# Minibinder changes against uncultured bacterium extrachromosomal DNA RGI00923

The target was a protein from uncultured bacterium extrachromosomal DNA RGI00923.

Target sequence: MIFLYYLSHEIYVNTQNSILCDKIYYLNKIMNGVDLFYAIELPQKFGAEHPLGSVMGRAKYSEGFFFYQGCTVGGTVGKNAKIYYPVLGENVQMFANSSILGRCKVGDNVKIGAGALVKNEDIPSDSIVFGQSPNLIIKHIK

Starting binder: MLDKILSRVLERFENSWGSAESEQANPDIVYIIAGQLKPDVKFKDLSLEEKKEVVRRFLEKLQ

Predicted structure:
Amino acid sequence: MIFLYYLSHEIYVNTQNSILCDKIYYLNKIMNGVDLFYAIELPQKFGAEHPLGSVMGRAKYSEGFFFYQGCTVGGTVGKNAKIYYPVLGENVQMFANSSILGRCKVGDNVKIGAGALVKNEDIPSDSIVFGQSPNLIIKHIK
Amino acid sequence: MLDKILSRVLERFENSWGSAESEQANPDIVYIIAGQLKPDVKFKDLSLEEKKEVVRRFLEKLQ
Repeated sequence: MIFLYYLSHEIYVNTQNSILCDKIYYLNKIMNGVDLFYAIELPQKFGAEHPLGSVMGRAKYSEGFFFYQGCTVGGTVGKNAKIYYPVLGENVQMFANSSILGRCKVGDNVKIGAGALVKNEDIPSDSIVFGQSPNLIIKHIK
Repeated sequence: MLDKILSRVLERFENSWGSAESEQANPDIVYIIAGQLKPDVKFKDLSLEEKKEVVRRFLEKLQ
């Protein structure tokens, strides 16, 4: 899964061969059940555990990013049809079936608890998050 | 160019984590091709040039 993303991404940025990159991206989707498009900028060092059903969309990702199954990162439509995308700090971990959607500034060393939905809401550094926007439960973990 | 791309990809992959779990939970086609090249050696234990050869064979099958 991670290898096929790296391969498709490096081919894309160095050659612009979208036909080959599309094949690798679709193969990763069919074989591994993940949506990791080759043009997204995942960090140099990231990891995953059982990532089936996850979609990593357009966002700013930082080093130490880690995710489980069924996770979603992506944009939302805001004012004037403008699309807002998440900005993730370092060492963000997304637990099973969690989501970060739209205008979210997520700090460093943040754990998004299993099943949590963060939508258009900022998360301070050194936090663990439960629940769903706008009714999140945010606890300090440092 | 391909050699540089493969070196970069392998560097990034070696710097990721969860790779052993990725092999177990989500077997990659390159791990299957590695077994065909050296059946008793895991992909991670291949030499750099052997790893590149596995990936070259994979890309040839796609084209």

All structures and outcomes were computed predictions, with nothing measured in a lab.

## Round 1: V9Y and Q63N

Predicted affinity went down with V9Y and Q63N. Binder Val9, in helix 1, had nestled among target Phe3, Tyr6, Leu7 and Glu10, while the binder's terminal Gln63 only grazed the surface. The variant could not be placed reliably. Tyrosine may have been too bulky for the valine's site, though Q63N could also have contributed.

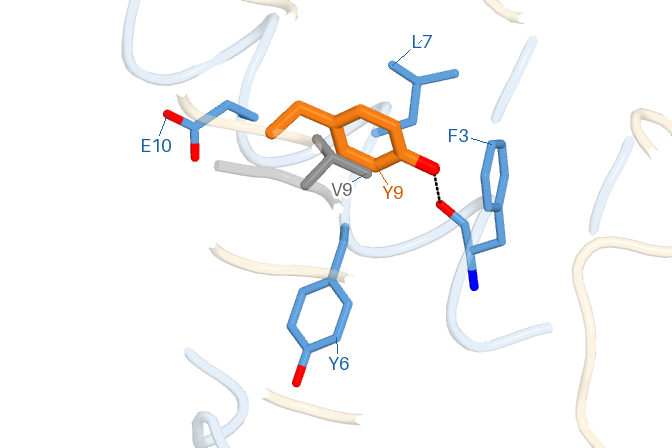
V9Y, with the old side chain gray, the new one orange, and target Phe3, Tyr6, Leu7 and Glu10 blue. Each close-up shows one of several predicted models, with close polar atoms joined by dashes; some don't hold up in repeat predictions, and the text doesn't count them.

## Round 2: W17F and N26G

For predicted binding, W17F and N26G made little difference. Binder loop residue Trp17 had lain against target Lys45, Phe46, Gly47, Gly64 and Phe66; phenylalanine reached only Phe46 and Gly47 and lost a backbone hydrogen bond. N26G removed marginal contacts in helix 2. A smaller aromatic ring seemed tolerable, but the starting design remained the running best.

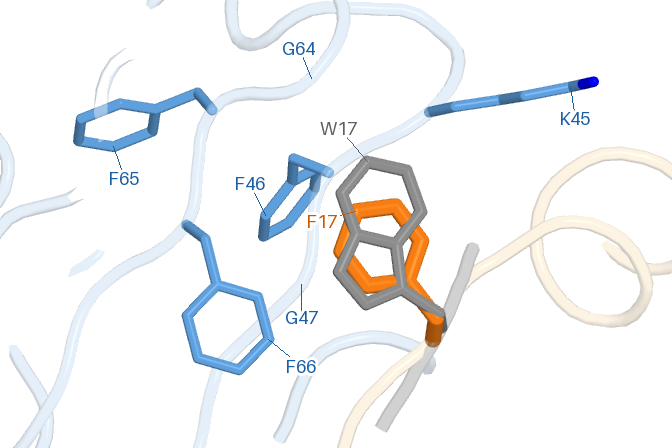
W17F beside target Lys45, Phe46, Gly47 and Phe66.

## Round 3: R12E and V55T

With R12E and V55T applied, modelled binding was enhanced. In helix 1, binder residue 12 gave up its salt bridge to target Glu10 and its bond to the Pro43 backbone, but hydrogen-bonded to Gln44 and still rested on Tyr6. In helix 3, binder Thr55, similar in shape to valine, kept the contacts with target Phe3 and Leu7. Binder Asp28 also gained a hydrogen bond to target Asn32. The new bonds may have helped, but neither change was tested alone. Both were carried forward.

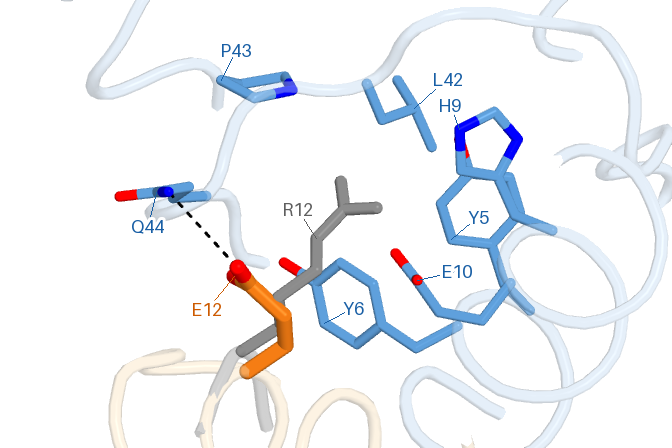
R12E near target Tyr6, Glu10, Pro43 and Gln44.

## Round 4: N15E and N26Y

The N15E and N26Y changes seemed to hurt predicted binding badly. Binder Asn15 had brushed target Gln44 and Lys45, and binder Asn26 had brushed target Met31 and Asn32. Adding a charge and a large ring left no dependable pose, which such light contacts did not explain.

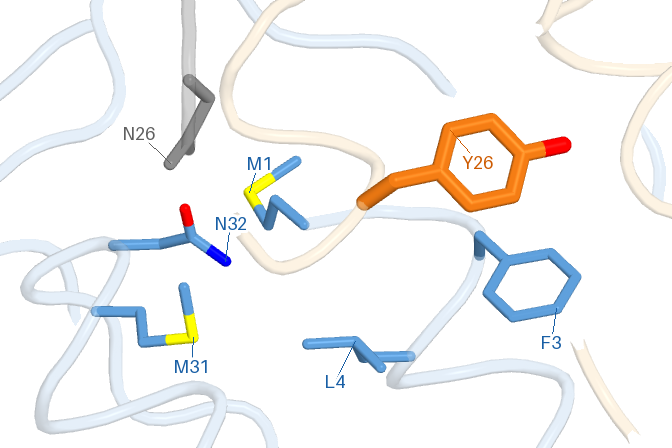
N26Y overlaid on the earlier pose, near target Met1, Met31 and Asn32.

## Round 5: E12R and F13L

Computed affinity fell with E12R and F13L. Binder Arg12 recovered its salt bridge to target Glu10, and its neighbour Leu13 touched target Tyr6 as well as Phe3. Binder Asp28 lost its contacts. Removing an aromatic partner for target Phe3 may have mattered; in any case, restoring a salt bridge did not ensure a gain.

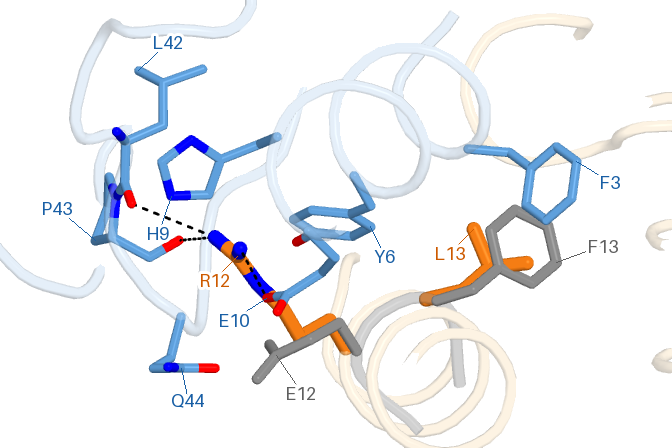
E12R and F13L with target Phe3, Tyr6, Glu10 and Gln44.

## Round 6: F13Y and D28E

For modelled binding, F13Y and D28E were very harmful. Binder Phe13 had leaned on target Phe3, while binder Asp28, in helix 2, had hydrogen-bonded to target Asn32 and the Met1 backbone. No reliable complex emerged. The added hydroxyl or the longer acid may have fitted poorly.

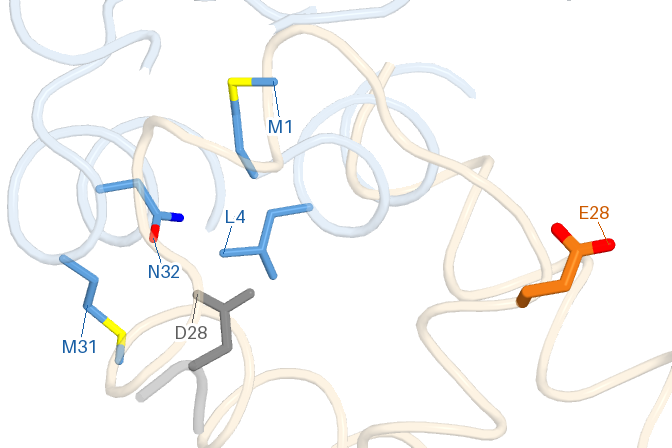
D28E overlaid on the earlier pose, among target Met1, Leu4, Met31 and Asn32.

## Round 7: I5K and R8L

With I5K and R8L applied, expected binding was sharply reduced. In helix 1, binder Ile5 had sat against target Glu10 and Asn14, and binder Arg8 had formed a salt bridge with that glutamate. The variant's placement was uncertain. Leucine could not pair with the acid, and lysine replaced a branched hydrophobic group with a flexible, charged one, so either could have been responsible.

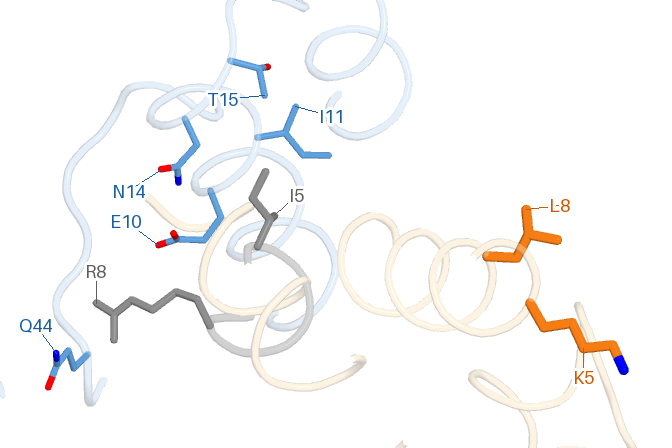
I5K and R8L overlaid on the earlier pose, facing target Glu10, Ile11 and Asn14.

## Round 8: L6M and F43Y

The L6M and F43Y changes appeared to weaken computed binding greatly. Binder loop residue Phe43 had pressed against target Phe3, which tyrosine only skimmed. In helix 1, binder Met6 lost leucine's faint contact with target Leu7. The pair may have disturbed hydrophobic packing, although the contact losses were modest for so large a drop.

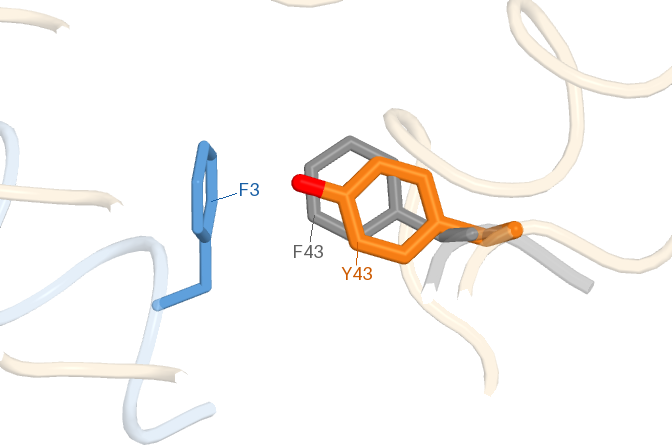
F43Y beside target Phe3.

## Round 9: S16A and W17K

Predicted affinity declined with S16A and W17K. In the binder loop, Ala16 kept serine's contact with target Ile2. Binder Lys17 made backbone hydrogen bonds to target Phe46 and Ala48 but lost tryptophan's packing. Given that phenylalanine had been tolerated, this partly aromatic patch probably preferred a ring.

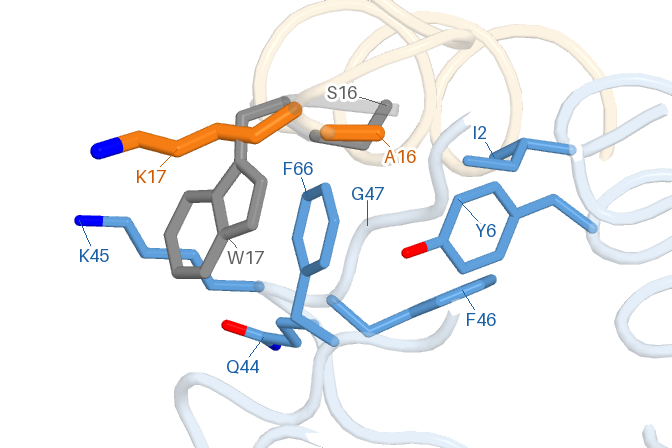
W17K and S16A with target Ile2, Lys45, Phe46 and Phe66.

## Round 10: F13R and L59I

For computed binding, F13R and L59I were detrimental. Binder Arg13 still met target Phe3, and binder Ile59, in helix 3, still met target Leu20, though binder Asp28 lost its contacts. A charge at position 13 or altered branching at 59 may have suited these nonpolar partners less well.

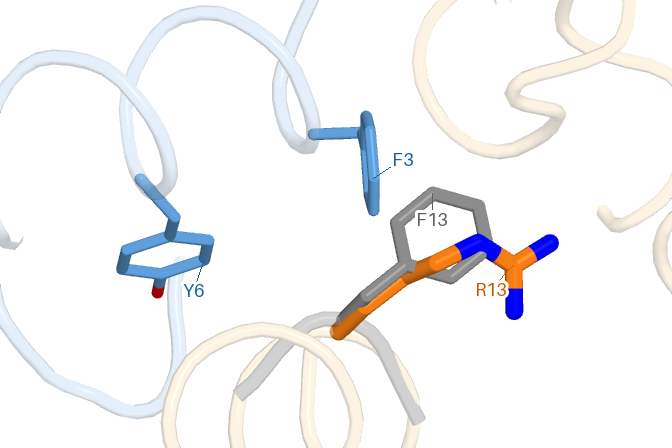
F13R beside target Phe3 and Tyr6.

## Round 11: I5V and L59F

With I5V and L59F in place, predicted binding was much weaker. The shorter binder Val5 hardly reached target Glu10 and lost Asn14. Binder Phe59 stayed on target Leu20, but the backbone hydrogen bond from binder Leu62 to target Lys23 disappeared. Less bulk in one helix and more in another may have shifted the fit.

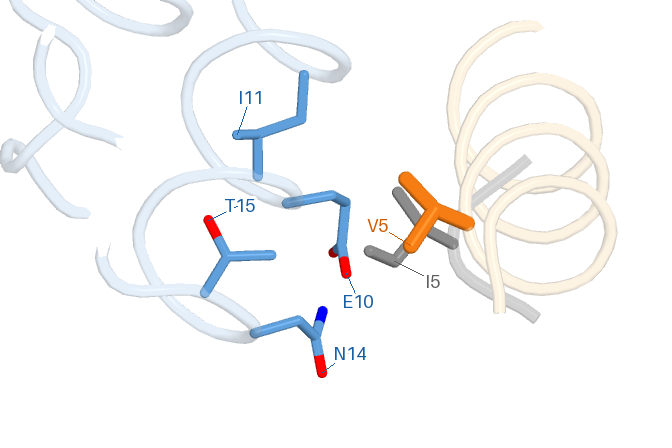
I5V near target Glu10, Ile11 and Asn14.

## Round 12: F13Y and L46M

The F13Y and L46M changes seemed to hurt modelled binding. Binder Tyr13 remained against target Phe3, and binder loop position 46 had no lasting target contact before or after. Binder Asp28 let go of target Met1 and Leu4. The hydroxyl was a plausible cause, though an indirect effect of L46M remained possible.

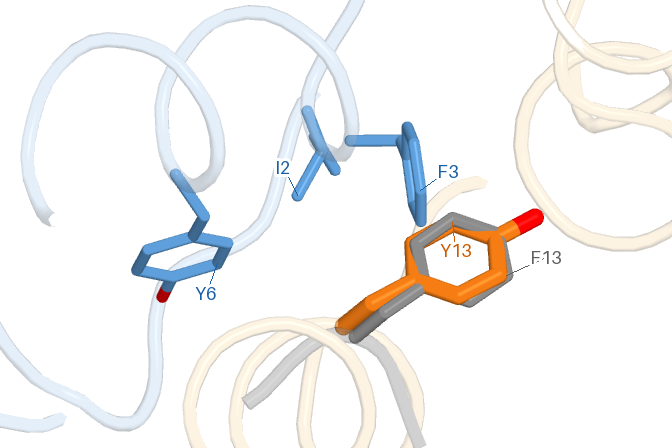
F13Y with target Ile2, Phe3 and Tyr6.

## Round 13: I5F and S16W

Computed affinity dropped steeply with I5F and S16W. Binder Ile5 had fitted against target Glu10 and Asn14, and binder Ser16 against target Ile2. Large rings may have crowded these sites, but the resulting pose was too uncertain to tell.

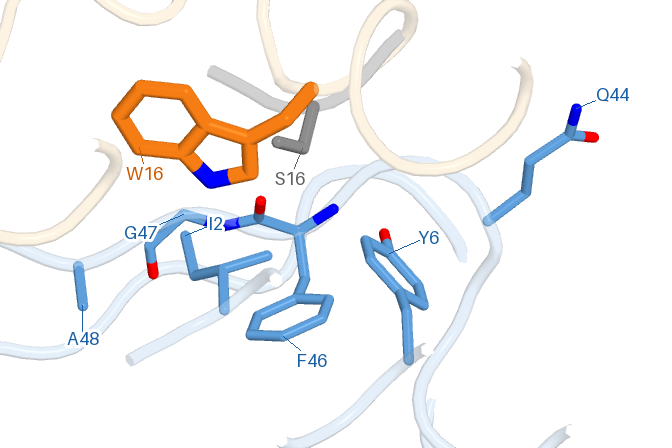
S16W near target Ile2, Tyr6 and Phe46.

## Round 14: N15Q and Q63A

For expected binding, N15Q and Q63A were severely damaging. Binder Asn15, at the end of helix 1, had only grazed target Gln44 and Lys45, as binder Gln63 had target Leu20. No trustworthy pose was found, and the earlier contacts offered no clear reason.

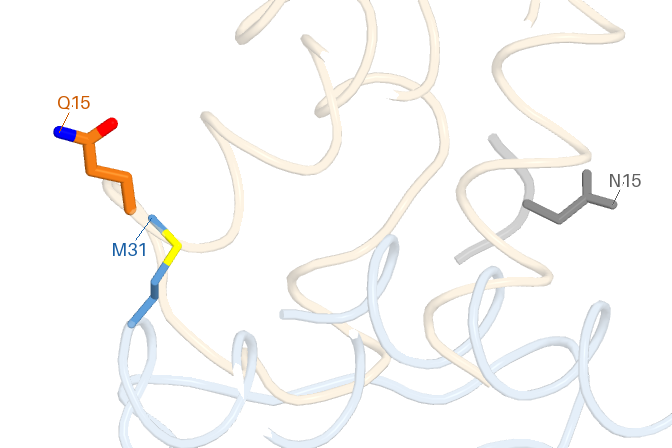
N15Q overlaid on the earlier pose, with target Met31.

## Round 15: L10N and S19W

With L10N and S19W applied, computed binding was reduced. Binder Trp19, in the loop, gained packing with target His50 and a backbone bond to Ala48, but binder Ile29 and Val30 lost target Met31 and Phe3, respectively. Binder position 10 stayed marginal to the interface, so the polar asparagine might instead have unsettled helix 1.

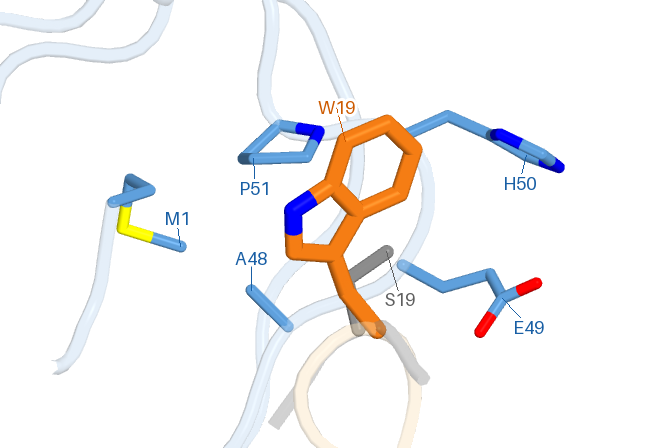
S19W beside target Ala48, Glu49, His50 and Pro51.

## Round 16: M1L and V9E

The M1L and V9E changes appeared to hurt predicted binding severely. Binder Met1 had scarcely touched target Asn14, whereas binder Val9 had occupied a largely hydrophobic site bordered by target Glu10. The variant had no convincing placement, plausibly because burying one acid beside another was costly.

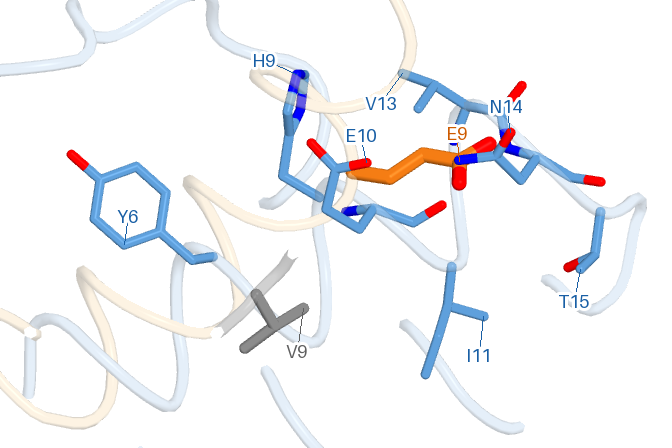
V9E overlaid on the earlier pose, near target Tyr6, Glu10 and Asn14.

## Round 17: E21Q and Q63R

Modelled affinity fell sharply with E21Q and Q63R. Binder Glu21, in helix 2, had been close to the like-charged target Glu49, and binder Gln63 had brushed target Leu20. Despite removing a possible repulsion, the variant could not be positioned reliably. The contacts left this unexplained.

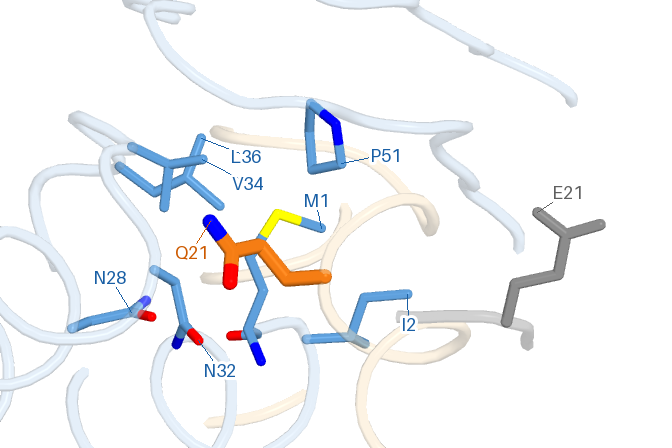
E21Q overlaid on the earlier pose, with target Met1, Ile2, Asn32 and Pro51.

## Round 18: P27L and Y31L

For predicted binding, P27L and Y31L were beneficial. In helix 2, binder Pro27 had only skimmed target Met31, whereas Leu27 settled against target Phe3. Binder position 31 stayed off the interface. Binder Glu23 gained packing and a hydrogen bond with target Ile2, while binder Asp28 lost its contacts, suggesting those were dispensable. Replacing proline may have steadied the helix while adding hydrophobic contact, though its effect was not isolated. Both changes were kept.

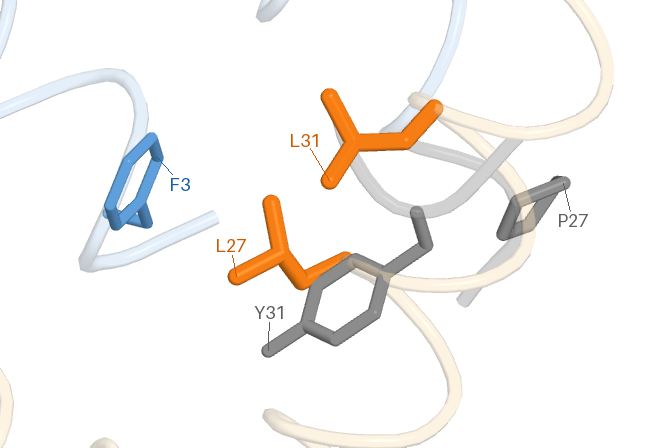
P27L and Y31L with target Phe3, the old binder overlaid on the new pose.

## R12E, P27L, Y31L and V55T together

The overall best design carried these four changes and was predicted to bind far better than the start, with a confidently modelled interface.

Final binder: MLDKILSRVLEEFENSWGSAESEQANLDIVLIIAGQLKPDVKFKDLSLEEKKEVTRRFLEKLQ

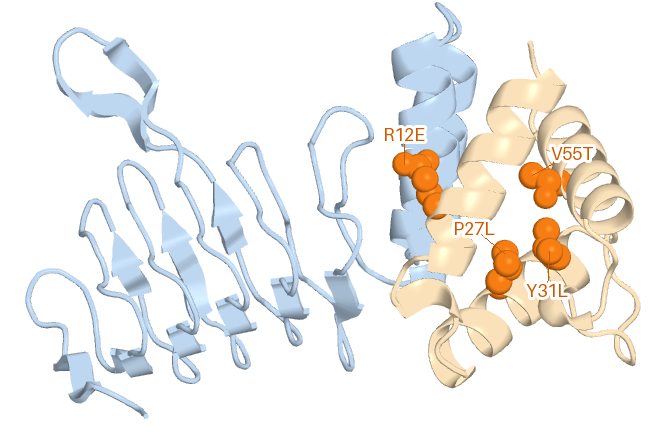
The final complex, with the target pale blue, the binder pale orange and side chains differing from the start as orange spheres.

The predictions favored hydrophobic cover over the target's helices. Binder Val9, Phe13, Leu27 and Phe43, along with the small Thr55, surrounded target Phe3. Binder Val30 and Phe58 met target Leu4, and binder Leu59 and Leu62 covered target Leu20. Near target Glu10, the favored binder had a branched Ile5, a salt-bridging Arg8 and, despite the like charge, Glu12. An aromatic residue at binder position 17 suited the patch around target Phe46, and binder Glu23 and Asn26 supplied hydrogen bonds at the target's N-terminus.

Because changes came in pairs, the cautions were tentative. The predictions disfavored bulk or charge at binder position 9, lysine at 17, and the tested replacements for Ile5, Arg8, Phe13, Phe43 and Leu59. Every variant altering binder Asn15 or Gln63 also fared worse, so light contact did not mark a position as safe to change.